The starting design is a nanobody (VHH) that rests its three CDR loops against a mostly helical face of its target, an anti-sigma-factor antagonist (STAS) domain protein from Methanomicrobiales.

Target: MEDHLSIQEREISGITILDISGRIDAATSSQIEGELGKKIDTGVTTLILNMKDLSYISSSGLRVILAALKRVKAEEGTIALATLQPGPGEVFKMTGFDRLFPISPSVEQAVEKLKS

Starting binder: EVQLVESGGGLVQPGGSLRLSCAASGFDFIEYAPIGWVRRAPGKGEELVARFSSILGSTSYADSVKGRFTISADISKNTAYLQMNSLRVEDTAVYYCARVGGGLDDDDYYFDYWGQGTLVTVSS

A model of the two together, with the target as the first chain:
Amino acid sequence: MEDHLSIQEREISGITILDISGRIDAATSSQIEGELGKKIDTGVTTLILNMKDLSYISSSGLRVILAALKRVKAEEGTIALATLQPGPGEVFKMTGFDRLFPISPSVEQAVEKLKS
Amino acid sequence: EVQLVESGGGLVQPGGSLRLSCAASGFDFIEYAPIGWVRRAPGKGEELVARFSSILGSTSYADSVKGRFTISADISKNTAYLQMNSLRVEDTAVYYCARVGGGLDDDDYYFDYWGQGTLVTVSS
Repeated sequence: MEDHLSIQEREISGITILDISGRIDAATSSQIEGELGKKIDTGVTTLILNMKDLSYISSSGLRVILAALKRVKAEEGTIALATLQPGPGEVFKMTGFDRLFPISPSVEQAVEKLKS
Repeated sequence: EVQLVESGGGLVQPGGSLRLSCAASGFDFIEYAPIGWVRRAPGKGEELVARFSSILGSTSYADSVKGRFTISADISKNTAYLQMNSLRVEDTAVYYCARVGGGLDDDDYYFDYWGQGTLVTVSS
């Protein structure tokens, strides 16, 4: 079984959305690290990660996302998570990340919270 | 189901050393969860003495134990440790391994997933 990760970018109401599908693990975490870094380097400070199709996240993936959160928070921004699935959701709960990241049941709700 | 089992407590003279262990089962708990050692002395509330998070890459200690206690982990064994050196009578307590969650600041934390505790008695 080959690890894979797909990341697609779009924008809703001026907010950057990264649609993430597949697995974030040791083999793929550098890919999402690069994508997050690139957006943040261009000055984006508010992001939504759509995790509807994310099936797995490892400790290396969590560290990447945490580092990105710390970067945007330094610029008074945030990273919101949308549509967490049960597997990754359990990981986020166990690590306490559910208290660090705004979490919404849908991308639409995440956008609404961030527009205000 | 997640289970935390502490061990390594006992009676020791002042100036002595003990190493506590916290074995976790069920989930890769030590890798993912922020882990802490919390102690309860007779007539006192809970004191967080050490906290470790592999994910956050952080380690912190209460002022009362800095320089004397060291928290560590062996992720492959799903086990955390507390090395306690230069023990004092006031270190006498039941020591618990727990998940110690909270924000990025050191003052806003909570405890859950407690073990059963291991008694450390420091006495002449």

All structures and changes in binding described here are computed, not measured. Numbering is sequential along each chain and follows no antibody scheme.

In CDR1, binder Tyr32 lies against target Ser58, Ser59, Leu62, Val91 and Thr95 and hydrogen-bonds to the Ser59 backbone. Binder Glu31 also bonds to that serine, while binder Phe27, Phe29 and Ala33 gather around target Met94. In CDR2, binder Ser54 hydrogen-bonds to target Arg63, and binder Ile55 and Leu56 supply nonpolar packing. In CDR3, binder Arg99 bonds to the backbone of target Lys93 and Met94, binder Tyr113 touches that methionine, and binder Tyr110 leans on the target's own Arg99.

## Variant 1

With p.Tyr32Phe and p.Gly101Val, predicted affinity is far lower than for the starting design, which is the incumbent, or best so far. Binder position 32 loses the hydroxyl available to bond with target Ser59, and position 101, previously without a steady contact, becomes less flexible. No reliable pose emerges to separate these effects.

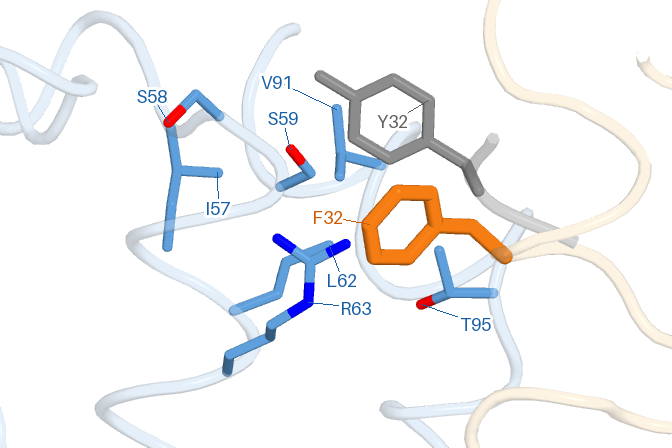
Binder p.Tyr32Phe, with the old side chain gray and the new one orange, near target Ser59, Leu62 and Val91 in blue. Dashes in these pictures mark polar contacts in a single prediction; some don't hold up in repeat predictions, and the text doesn't count them.

## Variant 2

The pair p.Ser54Asn and p.Leu56Phe is expected to hurt greatly. Both enlarge CDR2 side chains, one originally bonded to target Arg63 and the other touching target Leu66. Asparagine can still hydrogen-bond, but its reach may be unsuitable; the new contacts are uncertain.

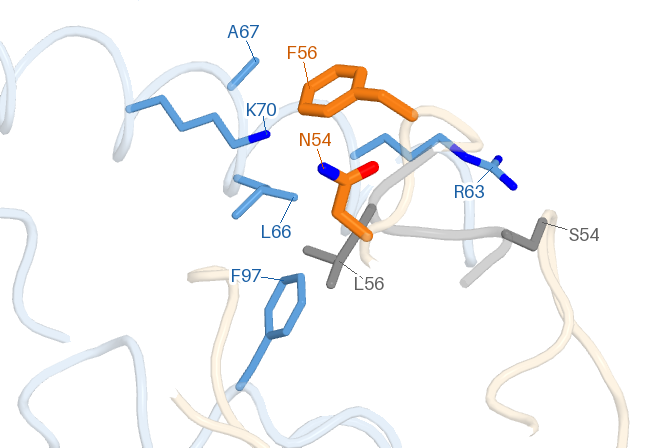
Binder p.Ser54Asn and p.Leu56Phe, overlaid on the incumbent's pose near target Arg63, Leu66 and Phe97.

## Variant 3

Carrying p.Glu31Leu, p.Phe52Ile and p.Ser54Arg, the nanobody is predicted to bind far worse. Leucine cannot reproduce the glutamate side chain's hydrogen bonding at target Ser59, and arginine brings positive charge toward target Arg63. Binder Phe52 has no steady target contact to lose. Without a dependable pose, the cause remains an inference.

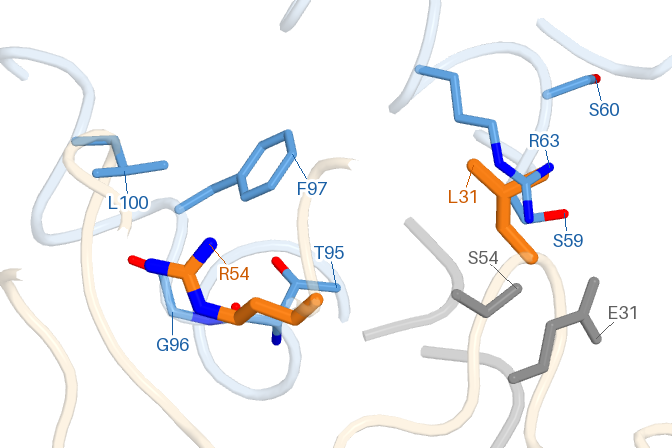
Binder p.Glu31Leu and p.Ser54Arg, laid onto the incumbent's pose beside target Ser59 and Arg63.

## Variant 4

Predicted affinity is much lower with p.Ala33Lys, p.Ser54Val and p.Tyr110Gln. The original residues meet target Met94, Arg63 and Arg99, respectively. The variant cannot be placed with confidence, but lysine could crowd the methionine, and valine lacks serine's hydrogen-bonding hydroxyl.

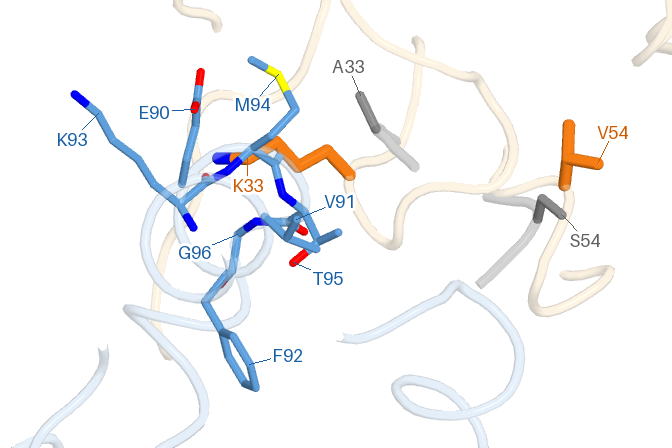
Binder p.Ala33Lys and p.Ser54Val, superimposed on the incumbent's pose with target Lys93, Met94 and Thr95.

## Variant 5

Together, p.Asp28Glu, p.Glu31Gly and p.Ser54Arg are expected to hurt severely. Binder Asp28 has no steady partner, so suspicion falls on removing the side chain that meets target Ser59 and on placing like charge beside target Arg63. The pose is too uncertain to check either idea.

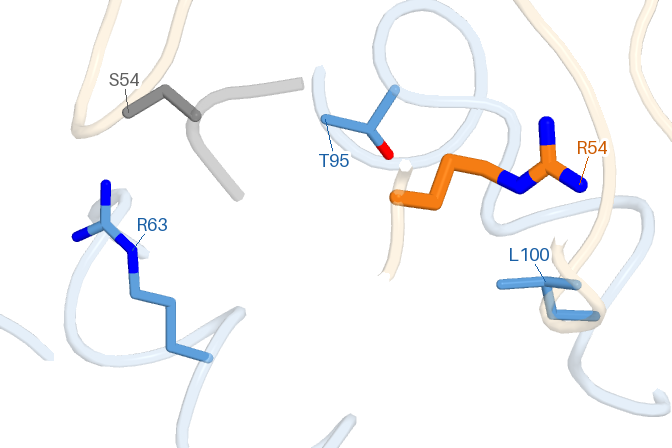
Binder p.Ser54Arg, overlaid on the incumbent's pose with target Arg63, Thr95 and Leu100.

## Variant 6

The variant with p.Tyr32Phe and p.Ser54Asn is predicted to bind much worse. These look like conservative mutations, yet both alter hydrogen-bonding partners, those of target Ser59 and Arg63. Disturbing both might unseat the loops, although no clear arrangement is available to show it.

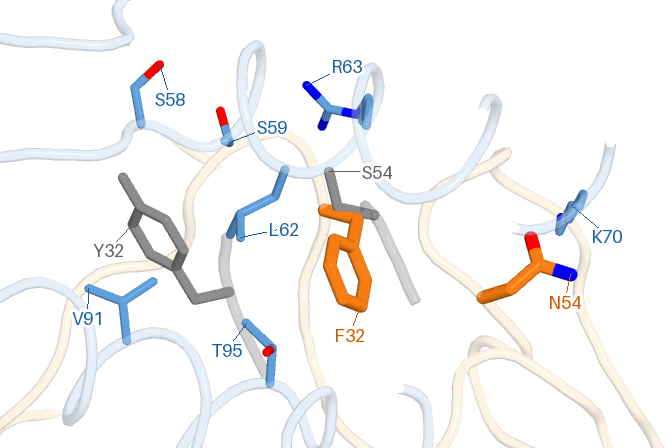
Binder p.Tyr32Phe and p.Ser54Asn, laid onto the incumbent's pose near target Ser59, Leu62 and Arg63.

## Variant 7

For p.Tyr32Met, p.Ile55Tyr and p.Leu56Lys, predicted affinity is far lower. In the incumbent, binder Ile55 fits against target Ser59, Arg63 and Phe97, where tyrosine may be too bulky. The binder also gives up a CDR1 ring and puts charge where leucine meets target Leu66. The replacements' contacts are unresolved.

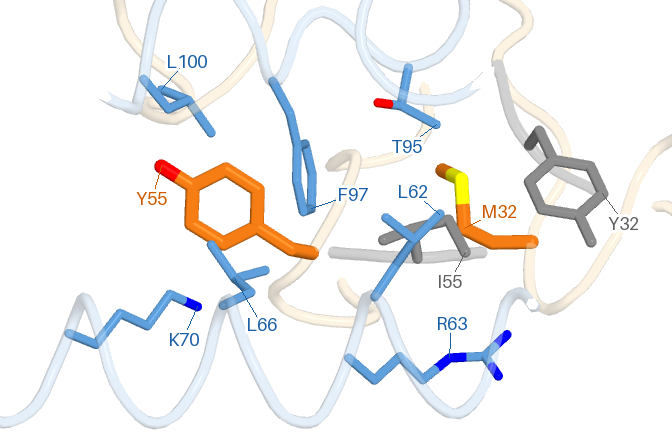
Binder p.Tyr32Met and p.Ile55Tyr, superimposed on the incumbent's pose by target Leu62, Arg63 and Phe97.

## Variant 8

Combining p.Glu31Gly, p.Ser54Arg and p.Gly103Phe is expected to hurt badly. The partners of target Ser59 and Arg63 change as in variant 5. A ring at binder position 103, where glycine only grazes target Leu100, brings no rescue, and the binding mode is unclear.

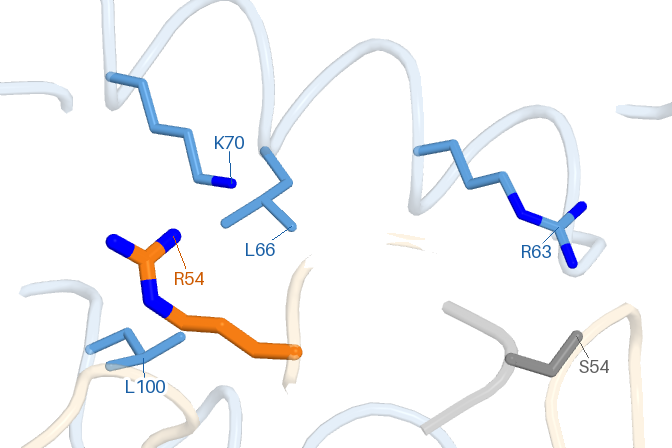
Binder p.Ser54Arg, overlaid on the incumbent's pose with target Arg63, Leu66 and Lys70.

## Variant 9

With p.Leu56Phe and p.Tyr110Ile, predicted affinity is higher. Binder Phe56 keeps leucine's contact with target Leu66 and also reaches target Phe97 and Leu100. Binder Ile110 rests on target Arg99 as the tyrosine does, while binder Ala33 loses touch with target Met94.

Fuller coverage of the hydrophobic patch by a broad ring is a plausible explanation, though neither mutation is tested alone. Both carry forward in the new incumbent. Variant 2 also contains Phe56, which suggests that its accompanying mutation matters.

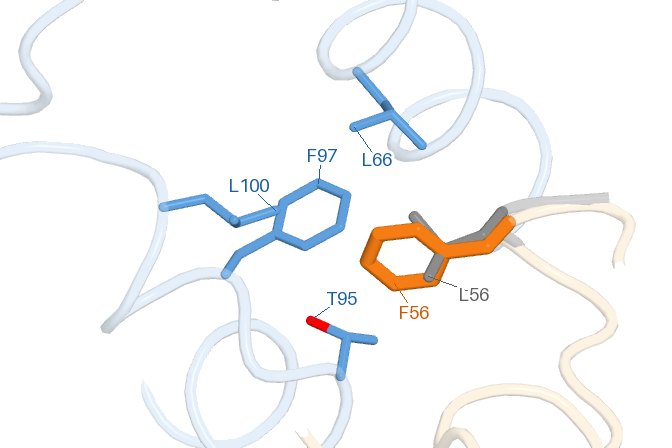
Binder p.Leu56Phe among target Leu66, Phe97 and Leu100.

## Variant 10

Adding p.Tyr32Phe, p.Ser54Asn and p.Gly101Val gives a design predicted to bind far worse than the new incumbent. The hydrogen-bonding partners of target Ser59 and Arg63 are again altered together, and the mutations from variant 9 apparently cannot compensate. No trustworthy contacts can be assigned.

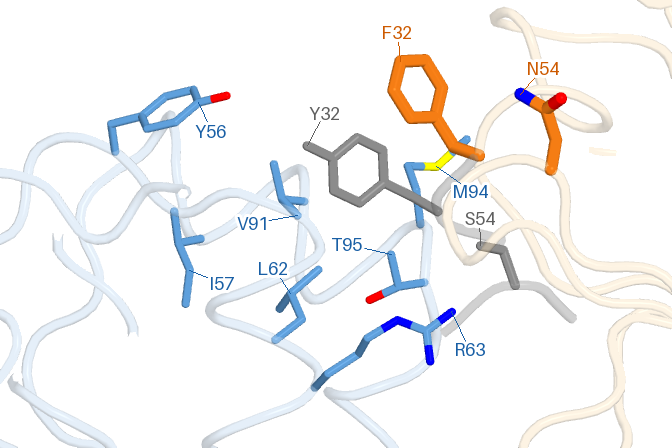
Binder p.Tyr32Phe and p.Ser54Asn with target Leu62, Arg63 and Val91.

## Variant 11

The mutations p.Ile55Val and p.Arg99Tyr are expected to hurt. The shorter valine retains target Ser59, Leu62 and Phe97 but no longer reaches Arg63. Binder Tyr99 merely brushes target Lys93 through Gly96, without arginine's hydrogen bonds to the backbone. Binder Tyr32 also loses its bond to target Ser59, so lost packing and lost polar contacts may both contribute.

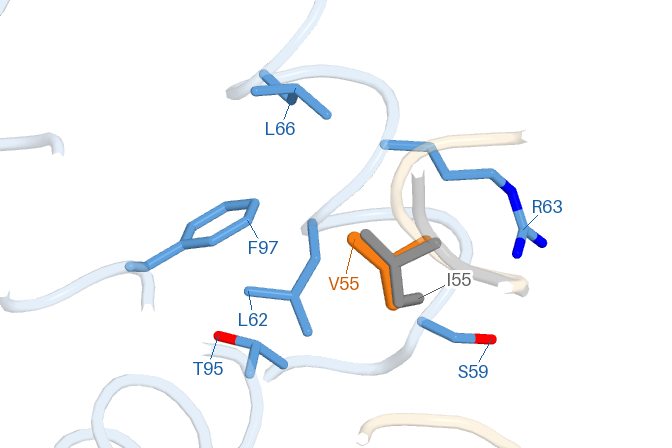
Binder p.Ile55Val beside target Ser59, Leu62, Arg63 and Phe97.

## Variant 12

Predicted affinity is far lower with p.Gly101Val and the reversion p.Ile110Tyr. In the incumbent, binder Ile110 touches target Arg99 and binder Gly101 has no steady partner. Valine and the restored tyrosine might be hard to accommodate together in CDR3, as in variant 1, but the uncertain pose leaves this speculative.

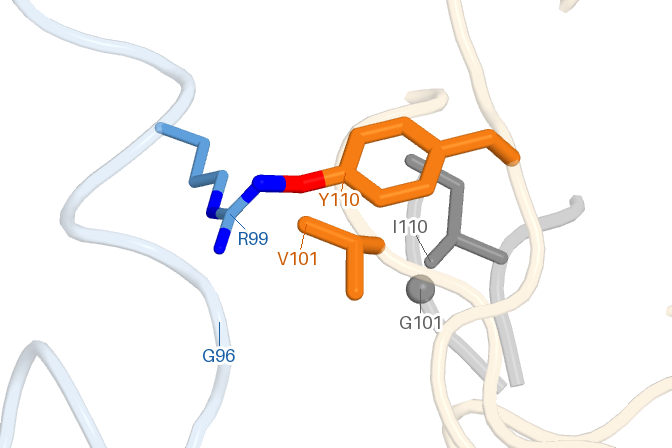
Binder p.Gly101Val and p.Ile110Tyr near target Gly96 and Arg99.

## Variant 13

A binder bearing p.Glu31His, p.Ile55Trp and p.Phe56Asn is predicted to bind much worse. Tryptophan may overfill isoleucine's space, polar asparagine is a poor match for target Leu66, Phe97 and Leu100, and histidine changes the partner of target Ser59. These are chemical expectations, since no convincing pose results.

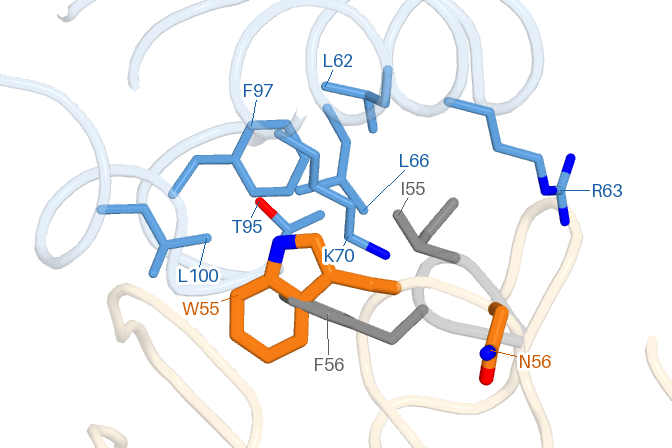
Binder p.Ile55Trp and p.Phe56Asn, laid onto the incumbent's pose near target Leu66, Phe97 and Leu100.

## Variant 14

Pairing p.Ser54Arg with p.Ile110Tyr is expected to hurt greatly. Both isoleucine and tyrosine contact target Arg99 in earlier designs, so the likelier cause is replacing the serine bonded to target Arg63 with a long, positive side chain. Where the new residues settle is unknown.

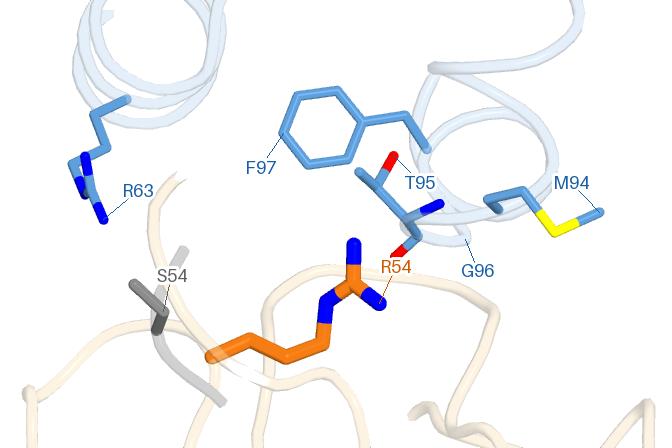
Binder p.Ser54Arg, superimposed on the incumbent's pose with target Arg63, Thr95 and Phe97.

## Variant 15

With p.Tyr32Phe, p.Gly101Val and p.Phe111Leu, the nanobody is predicted to bind better. Binder Phe32 gives up the hydrogen bond and the contact with target Ser58, but still nestles against target Ser59, Leu62, Val91 and Thr95. Binder Val101 gains a contact with target Arg99. All three mutations pass into the incumbent.

The first two are the mutations of variant 1, now accompanied by binder Phe56, Ile110 and Leu111. Position 111 has no steady target contact before or after, so any effect is presumably indirect, perhaps through loop shape. Contacts alone do not explain the reversal.

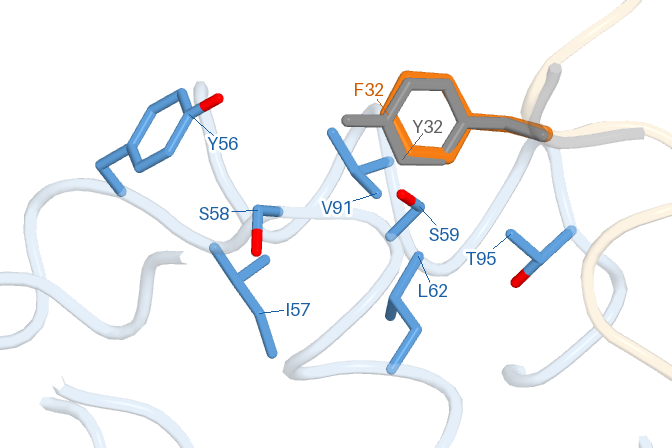
Binder p.Tyr32Phe among target Ser59, Leu62, Val91 and Thr95.

## Variant 16

After p.Gly103Ala and p.Tyr113Asn, predicted affinity is far lower. Alanine, like glycine, only skims target Leu100. Binder Asn113, however, loses tyrosine's contact with target Met94, and binder Phe27 comes away from target Glu90, Val91 and Met94. The tyrosine ring may therefore help organize the aromatic cluster around the methionine.

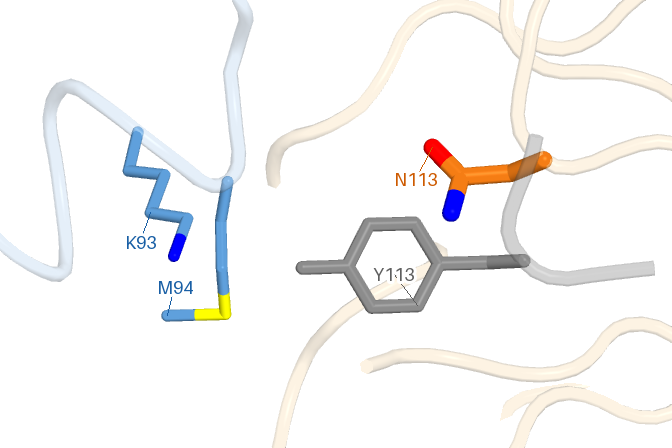
Binder p.Tyr113Asn beside target Lys93 and Met94.

## Variant 17

Introducing p.Arg99Ser and p.Tyr113Trp is expected to hurt severely. Binder Ser99 makes no steady contact, so the bonds to the backbone of target Lys93 and Met94 vanish, although binder Trp113 touches both residues. Binder Phe27 loses target Glu90, and binder Leu104 loses target Leu100.

New packing of binder Phe32 against target Met94 and a salt bridge from binder Asp112 to target Arg99 do not compensate. Read with variant 11, this suggests that the binder's arginine is an anchor.

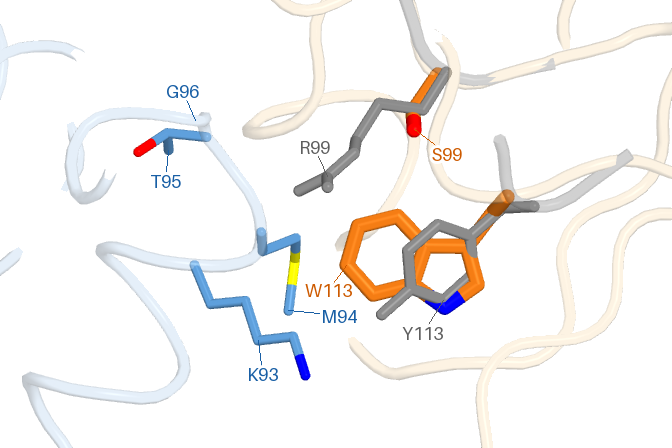
Binder p.Arg99Ser and p.Tyr113Trp with target Lys93, Met94, Thr95 and Gly96.

## Variant 18

The combination of p.Pro34Leu and p.Leu104Trp is predicted to bind far worse. In the incumbent, binder Pro34 meets target Thr95, and binder Leu104 lies against target Lys70 and Leu100. Losing proline could loosen CDR1 and tryptophan could crowd its site, but no reliable pose distinguishes these possibilities.

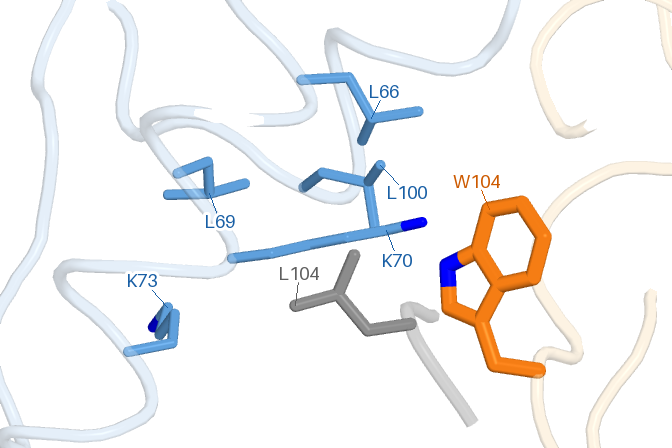
Binder p.Leu104Trp, overlaid on the incumbent's pose near target Leu66, Lys70 and Leu100.

## What the target wants

The best design is variant 15, carrying p.Tyr32Phe, p.Leu56Phe, p.Gly101Val, p.Tyr110Ile and p.Phe111Leu. Its predicted affinity is far higher than that of the starting design, and its interface is modelled with moderate confidence.

Final binder: EVQLVESGGGLVQPGGSLRLSCAASGFDFIEFAPIGWVRRAPGKGEELVARFSSIFGSTSYADSVKGRFTISADISKNTAYLQMNSLRVEDTAVYYCARVVGGLDDDDYILDYWGQGTLVTVSS

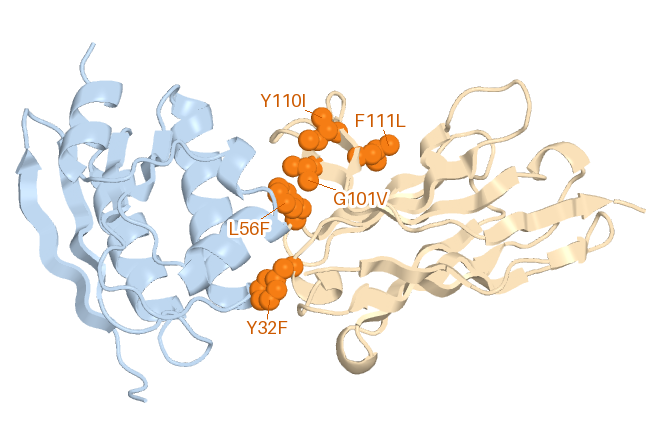
The final complex, with the target pale blue, the binder pale orange and the mutated side chains as orange spheres.

The predictions favor nonpolar coverage of this helical face. On the binder, that means an aromatic ring at position 32 against target Leu62 and Val91, Ile55 and Phe56 over the patch around target Phe97, and Phe27, Phe29 and Tyr113 around target Met94. Binder Val101 and Ile110 offer aliphatic surfaces to target Arg99, with binder Pro34 and Leu104 completing the packing. Phe32 and Val101 are favored only in the company of Phe56, Ile110 and Leu111, so these binder residues are best treated as a set.

The predictions also favor keeping the polar partners: binder Glu31 for target Ser59, the small binder Ser54 for target Arg63, and binder Arg99 for the target backbone at Lys93 and Met94. They disfavor variants with bulk or positive charge at binder position 54, large rings at 55, polar residues at 56, or a small polar residue at 99 or 113. Because every variant combines mutations, each of these preferences is an inference.